Student: The target is RNA exonuclease 4 from Mesangiospermae, the large group of flowering plants; this may be one domain of it. Its sequence is: MSNIGLRDNLTNDSGYTRGPQVVALACKMVGGGSDGSLDLCGRVCLIDENENIIFHTYVKPPIPVTNYRYESTGIRSEYLRDAMPLRLVQSKIQNFLCNGEPMWKIRPRGGKARILVGHGLNHYLDRLQLEYPAMMIRDTATYPPLMKTCKLSNSLKYLTQAYLGYDIQTGIQDPYEECVATMRLYMRMRSQKHAVEDHPLASDPQNRNNFASWRQAELERMSPEEMLAISRSDYYCWCLDS
The starting binder, a 63-residue minibinder, is: SKEILEELEKQIKLSDKQLDDLEARIEANGPDSEESKEDLIELQIVNVYYDRISNEYELLKRQ

Folding the sequences together gives this model.
């Protein structure tokens, strides 16, 4: 197995000319707790837009592993014994993503913080003890154009076959494979053109000065189907990252 | 239309100033201080609004 450290020098001296850098993250989970059902991060991978590995390492969980889930993870106990502790992994990834900006100060535009791509990132970030602004996250599990319904996501395996034309997760699963799939899905969605008429609130003048009040009034009048349609069309289109 | 783009641009500028003022107060008081708790909440609200109106502006501009 191999552990590949973060490229710590990547961002300090580079000129900032156009749009934030994009990285994809994925984890493989082992089991903790008495029945092995508690997800613990056992391996993590980050890649850049060119699918080059930024970070790829085994992670020593903060509590004992009770089920290594070998058939899907390929992780053995000896791989985690001397692995990088979760706290150090968290620190390295947090610093890399923020890229010199304090978390509270990150804005959607004009900063150095990186765009984070993945599938089911809320769970991965929780298990890695990471916090990151929602506006910097691109999650293929919750991006409305990639969902089965407004409430039901598609699996990454399905999305990869349907949109990219190949199969993943067919045996022992390296998180690099998931990183690649989610990056490719993100790039495909980013290149799609978004029609303005599919964004029903874009030209509404009432949003100028009474944001919360306007939305409250509209929601009170709507049917469940209308609320569902607006919820789906009221999202950040990834084409705006271009 | 042109009128909508001009209004969005005005609101973007106003919101940008609000963010700058909030950030300056938070930096002065310290982001972990009791004095900054309300300002951090307001910063998140204004950031959401700023992001949405900026996205609307960019979508309309690309027509």
């Amino acid at each position: 197995m191999s552990n590949i450290g973060l490229r710590d020098n990547l961002t300090n001296d580079s000129g900032y000319t156009r749009g934030p850098q994009v990285v994809a993250l994925a984890c493989k989970m082992v089991g903790g707790g008495s029945d092995g059902s508690l997800d613990l991060c056992g391996r993590v991978c980050l890649i850049d837009e060119n699918e080059n590995i930024i970070f790829h390492t085994y992670v020593k969980p903060p509590i004992p592993v009770t089920n290594y889930r070998y058939e899907s993870t390929g992780i053995r106990s000896e791989y985690l014994r001397d692995a990088m502790p979760l706290r150090l992994v968290q620190s390295k990834i947090q610093n890399f993503l923020c890229n010199g900006e304090p978390m509270w100060k990150i804005r959607p535009r004009g900063g150095k913080a990186r765009i984070l791509v993945g599938h089911g990132l809320n769970h991965y970030l929780d298990r890695l003890q990471l916090e990151y602004p929602a506006m910097m996250i691109r999650d293929t599990a919750t991006y409305p154009p990639l969902m089965k319904t407004c409430k039901l996501s598609n699996s990454l395996k399905y999305l990869t076959q349907a949109y990219l034309g190949y199969d993943i997760q067919t045996g022992i699963q390296d998180p690099y494979e998931e990183c690649v799939a989610t990056m490719r899905l993100y790039m495909r969605m980013r290149s799609q053109k978004h029609a303005v008429e599919d964004h029903p609130l874009a030209s509404d003048p009432q949003n100028r000065n009474n944001f919360a009040s306007w939305r409250q009034a509209e929601l009170e009048r709507m049917s469940p189907e209308e609320m569902l349609a607006i919820s789906r069309s009221d999202y950040y289109c990834w084409c705006l990252d271009s | 239309s042109k009128e909508i783009l001009e209004e969005l641009e005005k609101q973007i500028k106003l919101s940008d100033k609000q963010l700058d003022d909030l950030e300056a107060r938070i930096e002065a008081n310290g982001p972990d201080s009791e004095e900054s708790k309300e300002d951090l909440i307001e910063l998140q609200i204004v950031n959401v609004y700023y992001d949405r109106i900026s996205n609307e502006y960019e979508l309309l501009k690309r027509q």
What does the site look like?

Tutor: It mixes charge and grease. Target Trp104 and Lys105 sit on a helix, followed by a loop with Arg107, Pro108 and Arg109. Nearby are Met135, Tyr236 and a greasy patch around Val196 and Leu240. The binder lays two helices across this. In helix 1, Asp16, Asp20 and Glu23 form salt bridges with Arg107. Helix 2 covers the rest, with Leu43 on Trp104 and Leu59 on Leu240. Structures and outcomes alike are computed, not measured: each effect reported here rests on a structure prediction model's score for the interface.

Student: Round one swaps two neighbours in helix 2, Tyr50Asp and Asp51Trp. How would you characterise the binding outcome?

Tutor: Greatly improved binding, by prediction, so this becomes the best design so far. Asp51 touches only Pro108; Trp51 packs on Pro108, Arg109, Met135 and Tyr236. Residue 50 has no steady contact either way. A broad aromatic ring probably suits this mixed surface, though the pose also shifts and the swaps aren't separated.

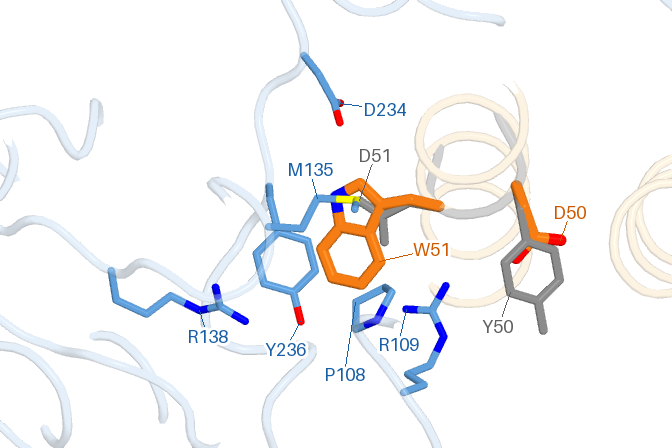
Asp51Trp and Tyr50Asp near target Pro108, Arg109, Met135 and Tyr236, with the old side chains gray, the new ones orange and the target's residues blue. Only one of the repeated predictions is pictured each time, with dashes for its possible hydrogen bonds; the text follows the consensus of the predictions, so the two can differ.

Student: Round two tries Trp51Asp with Asn55Thr, one turn further along helix 2. Is predicted binding worse or better?

Tutor: Far worse, so the best design so far stays. Asp51 barely reaches Pro108, losing Arg109, Met135 and Tyr236. Asn55 hydrogen-bonds to Arg109 and packs on Tyr236 and Leu240; Thr55 only grazes those last two. The likely reason is lost contact area, but the blame can't be divided.

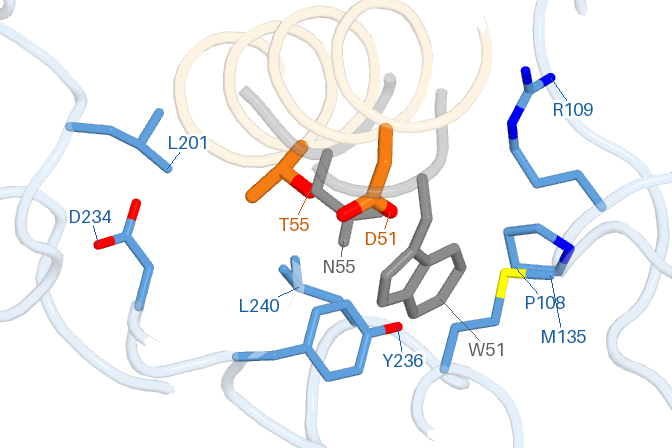
Trp51Asp and Asn55Thr near target Pro108, Arg109, Met135, Tyr236 and Leu240.

Student: Round three pairs Trp51Asn with Arg52Gln, again in helix 2. How does that compare with the best design so far?

Tutor: It probably underperforms it by a wide margin, and isn't kept. Asn51 still packs on Pro108 and Met135 and hydrogen-bonds to Arg109, but loses Tyr236. Gln52 keeps Ile230 but gives up Arg52's salt bridge with Asp234. Neutral glutamine can't replace that charge pairing, which may contribute to the drop.

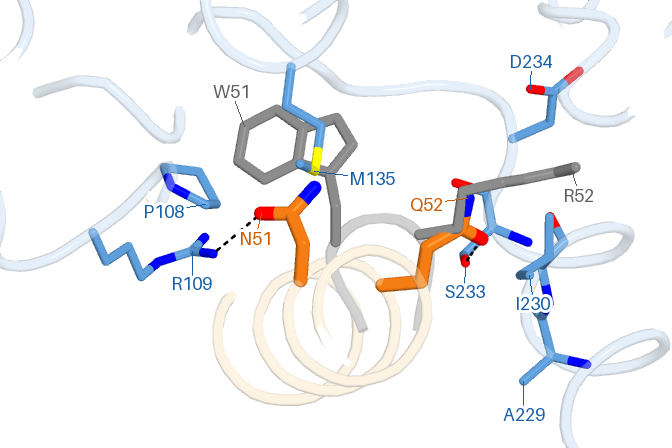
Trp51Asn and Arg52Gln near target Pro108, Arg109, Met135, Ile230 and Asp234.

Student: In round four, helix 2 takes Leu43Ile and Asp50Ser. What is the binding outcome?

Tutor: Essentially unchanged binding is predicted, so the swaps aren't carried forward. Ile43 packs on Trp104 just as Leu43 does, plausibly because the two side chains are similar in size and greasiness. Residue 50 still has no steady contact.

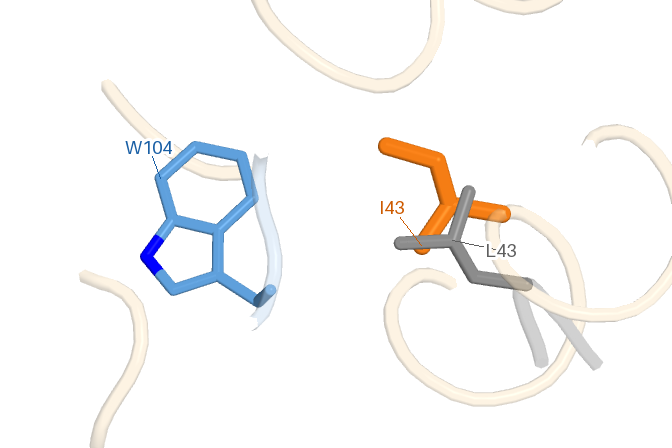
Leu43Ile beside target Trp104.

Student: Round five changes Lys10Phe in helix 1 and Leu60Val near the end of helix 2. Better or worse?

Tutor: Neither; the prediction is about level, and the best design so far stays. None of the four side chains has a steady target contact, which may be why little changes. The pose does shift, trading some helix 2 contacts for Leu59 packing on His199.

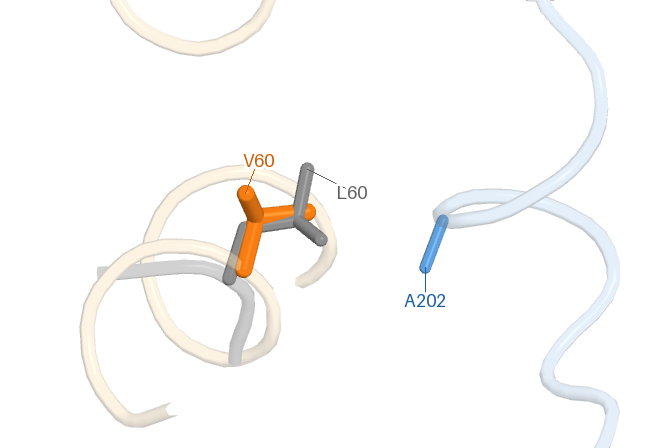
Leu60Val, with target Ala202 nearby.

Student: Round six has Asn47Val and Glu58Lys, both in helix 2. How does the pair compare?

Tutor: It probably outperforms the reference and becomes the best design so far. Asn47 only grazes the target, while Val47 packs on Arg107 and Met135. Lys58 packs on Leu240 and hydrogen-bonds to its backbone, where Glu58 barely touches it. Asp16 and Asp50 also gain salt bridges with Arg109, while Arg52 loses Asp234. Greasy valine plausibly suits Met135, but the gain belongs to the pair.

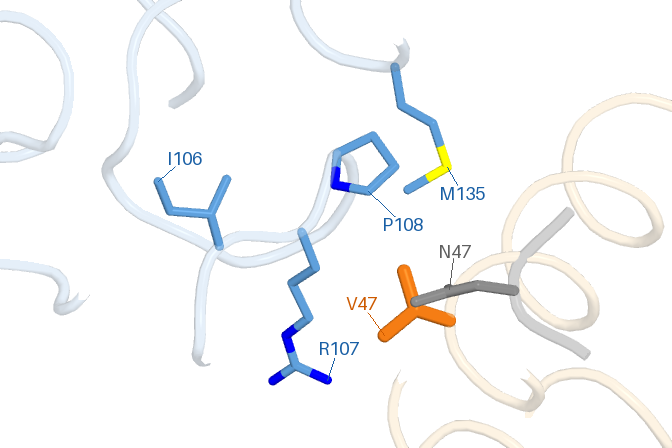
Asn47Val near target Ile106, Arg107, Pro108 and Met135.

Student: Round seven swaps Pro31Met in the loop between the helices and Arg62Asp near the binder's end. What is the outcome?

Tutor: Impaired binding is predicted, so neither swap is kept. Met31 still packs on Trp104, as Pro31 does. Arg62 hydrogen-bonds to the backbone of Cys239, and Asp62 has no steady contact. Losing that longer side chain's reach is a plausible cause, though not an isolated one.

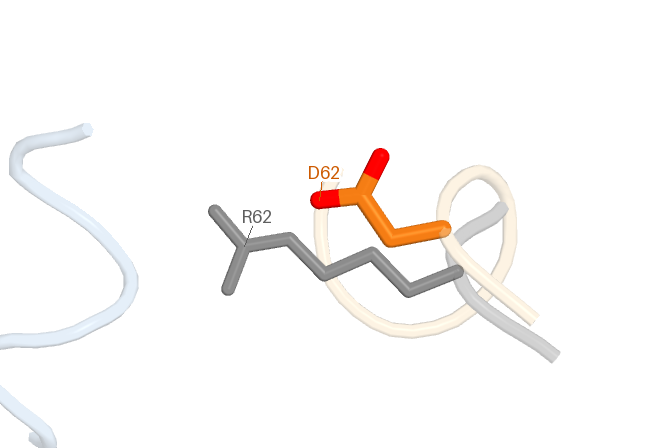
Arg62Asp, with no target residue close enough to be drawn.

Student: Round eight puts Glu23Arg in helix 1 and Ile53Val in helix 2. Is that better or worse?

Tutor: Worse, by prediction, and the best design so far stands. Glu23 has a salt bridge with Arg107; Arg23 still packs on Trp104 and Lys105 but sets like charge beside Arg107. That repulsion probably hurts. Val53 gains packing on Phe211, and Arg52 regains its salt bridge with Asp234, yet the total still falls.

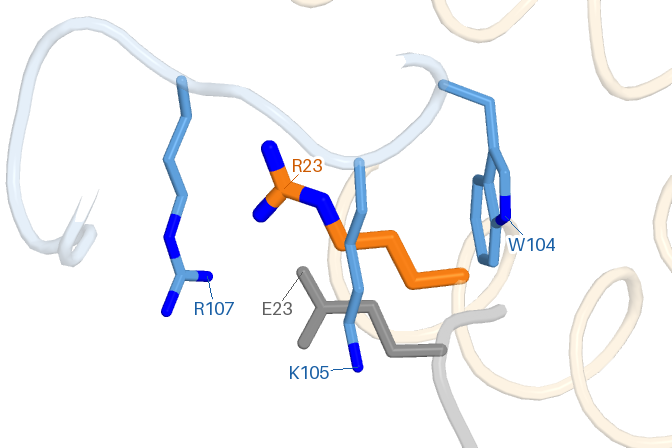
Glu23Arg near target Trp104, Lys105 and Arg107.

Student: Round nine tests Trp51Ala with Glu56Ile, both in helix 2. How does it fare against the reference?

Tutor: It probably underperforms by a wide margin, so it is dropped. Trp51 packs on Pro108, Met135 and Tyr236; Ala51 barely touches the first two. Ile56 finds new packing on Phe211, where Glu56 has no contact. Alanine is probably too small to fill the tryptophan's place.

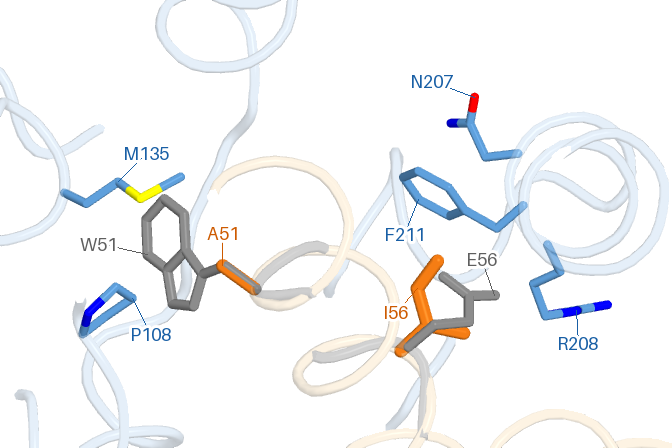
Trp51Ala and Glu56Ile near target Pro108, Met135 and Phe211.

Student: Round ten changes Glu23Asp in helix 1 and Tyr49His in helix 2. What happens to binding?

Tutor: Improved binding is predicted, and this becomes the best design so far. The contacts don't explain why. Asp23 keeps Glu23's packing on Trp104 and Lys105 and its salt bridge with Arg107. His49 loses Tyr49's packing on Trp214, and Asp20 loses its salt bridge with Arg107 as the pose shifts.

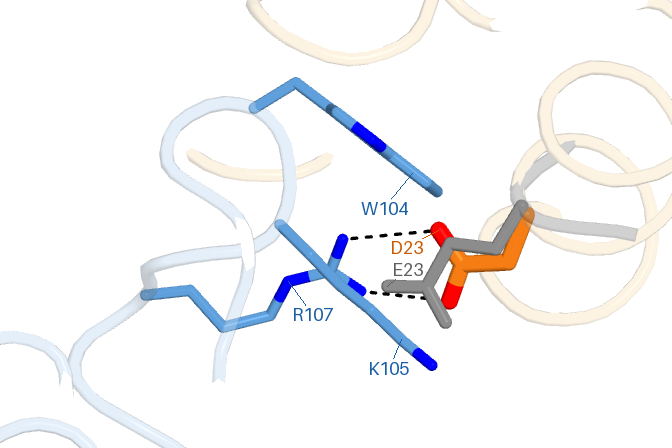
Glu23Asp near target Trp104, Lys105 and Arg107.

Student: Round eleven tries Asp23Gln with Leu59Pro, late in helix 2. Better or worse?

Tutor: Far worse, by prediction; the best design so far is retained. Gln23 hydrogen-bonds to the backbone of Lys105 but has no salt bridge with Arg107. Pro59 keeps His199 and Leu240 but loses Val196. Proline fits poorly inside a helix, a likely part of the problem, though the swaps came together.

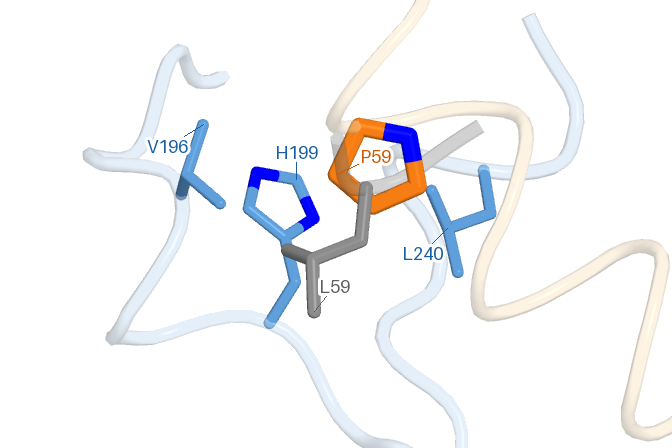
Leu59Pro near target Val196, His199 and Leu240.

Student: Round twelve has Asp50Glu and Leu59Phe in helix 2. How does it compare?

Tutor: It probably underperforms the best design so far, which stays. Glu50 keeps Asp50's salt bridge with Arg109 and adds packing there. Phe59 stays on His199 and Leu240 but loses Val196. The bulkier ring may fit less well than leucine, but that's only an inference.

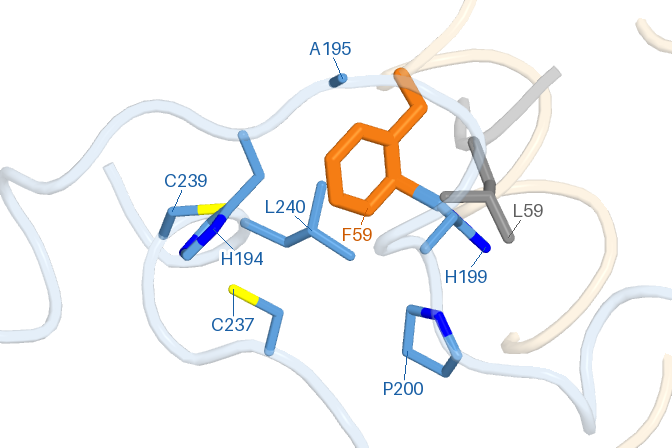
Leu59Phe near target His194, His199, Cys239 and Leu240.

Student: Round thirteen places tyrosines in helix 2, Val48Tyr and Lys58Tyr. What is the outcome?

Tutor: Strongly impaired binding is predicted, so the pair is rejected. Tyr48 gains packing on Ser231 and a hydrogen bond to Asp234. Tyr58 packs on Arg109 but loses Lys58's hydrogen bond to the backbone of Leu240. Meanwhile Asp16 and Asp50 lose their salt bridges with Arg109. Those lost charge pairs may outweigh the new contacts.

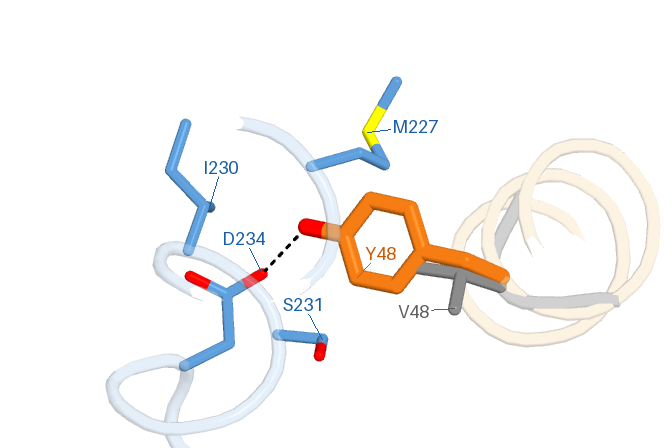
Val48Tyr near target Met227, Ile230, Ser231 and Asp234.

Student: Round fourteen swaps Val47Glu and Val48Ile, side by side in helix 2. Is it better or worse?

Tutor: Worse, by prediction, and not carried forward. Glu47 gains a salt bridge with Arg107 but loses Val47's packing on Met135. Ile48 packs on Met227, where Val48 barely touches Met135. A charged side chain probably suits greasy Met135 less well than valine.

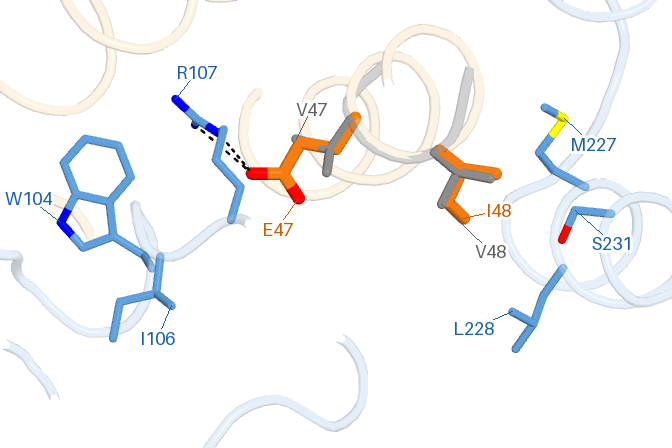
Val47Glu and Val48Ile near target Arg107, Met227 and Ser231.

Student: Round fifteen pairs Pro31Gly in the loop with Trp51Gln in helix 2. How does it do?

Tutor: It probably falls far short of the reference, so the best design so far stays. Gly31 barely touches Trp104, on which Pro31 packs. Gln51 keeps Pro108 but loses Met135 and Tyr236. Both replacements offer less greasy surface, the likely reason, with the shares unknown.

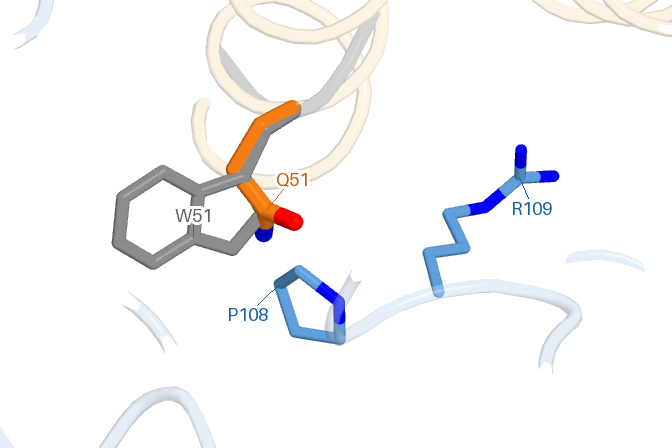
Trp51Gln near target Pro108 and Arg109.

Student: Round sixteen combines Asp23Trp in helix 1 with Leu60Val in helix 2. What is the outcome?

Tutor: Strongly impaired binding is predicted, and the swaps are not kept. Trp23 packs on Trp104, Lys105 and Arg107 but cannot form Asp23's salt bridge with Arg107. Val60 barely touches Val196, on which Leu60 packs in this pose. The missing negative charge is a plausible cause, not a proven one.

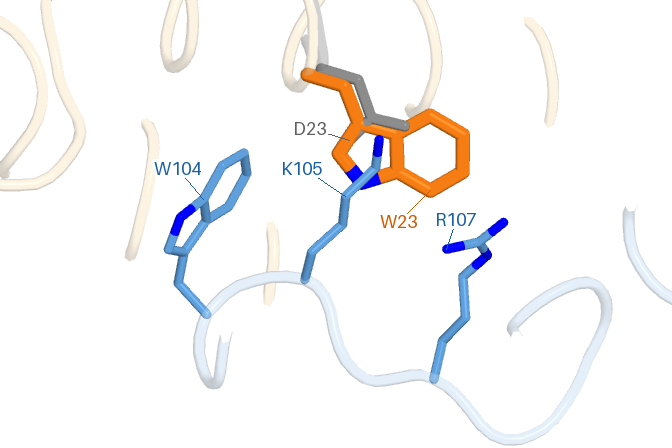
Asp23Trp near target Trp104, Lys105 and Arg107.

Student: So which design finishes best?

Tutor: The one from round ten, predicted to be far better than the start. It carries Glu23Asp, Asn47Val, Tyr49His, Tyr50Asp, Asp51Trp and Glu58Lys. Whether it really binds is unknown.
Final sequence: SKEILEELEKQIKLSDKQLDDLDARIEANGPDSEESKEDLIELQIVVVHDWRISNEYKLLKRQ

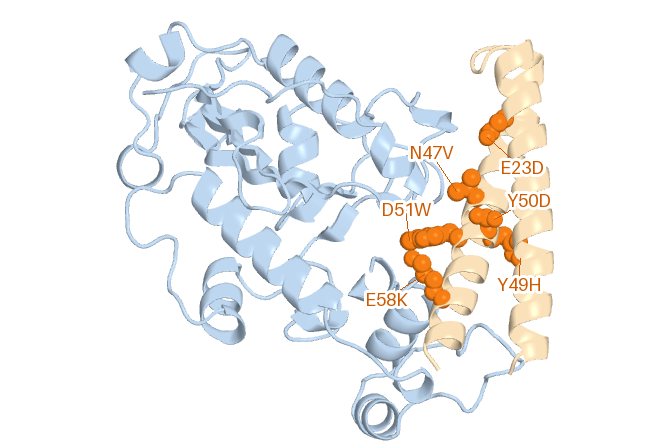
The whole final complex, target pale blue and binder pale orange, with the side chains that differ from the start as orange spheres.

Student: What does this target want from a binder?

Tutor: The predictions favor a large aromatic at position 51, over Pro108, Met135 and Tyr236. Asp, Asn, Ala and Gln there all fare far worse, though always alongside another swap. Position 23 favors an acid facing Arg107: Arg, Gln and Trp all come with losses, even where packing on Trp104 survives. Asp50 and Asp16 offer similar charge pairing with Arg109.

Position 47 seems to want a small greasy side chain against Met135, and position 59 a leucine across Val196, His199 and Leu240. Lys58 and Arg62 look useful for reaching the backbone of Leu240 and Cys239. Near Trp104, position 43 accepts leucine or isoleucine.

What to avoid is positive charge beside Arg107, small or polar replacements for Trp51, and proline within helix 2. New contacts alone are no guarantee: several losing designs gain some. Because every round pairs two swaps, these are leanings, not isolated effects.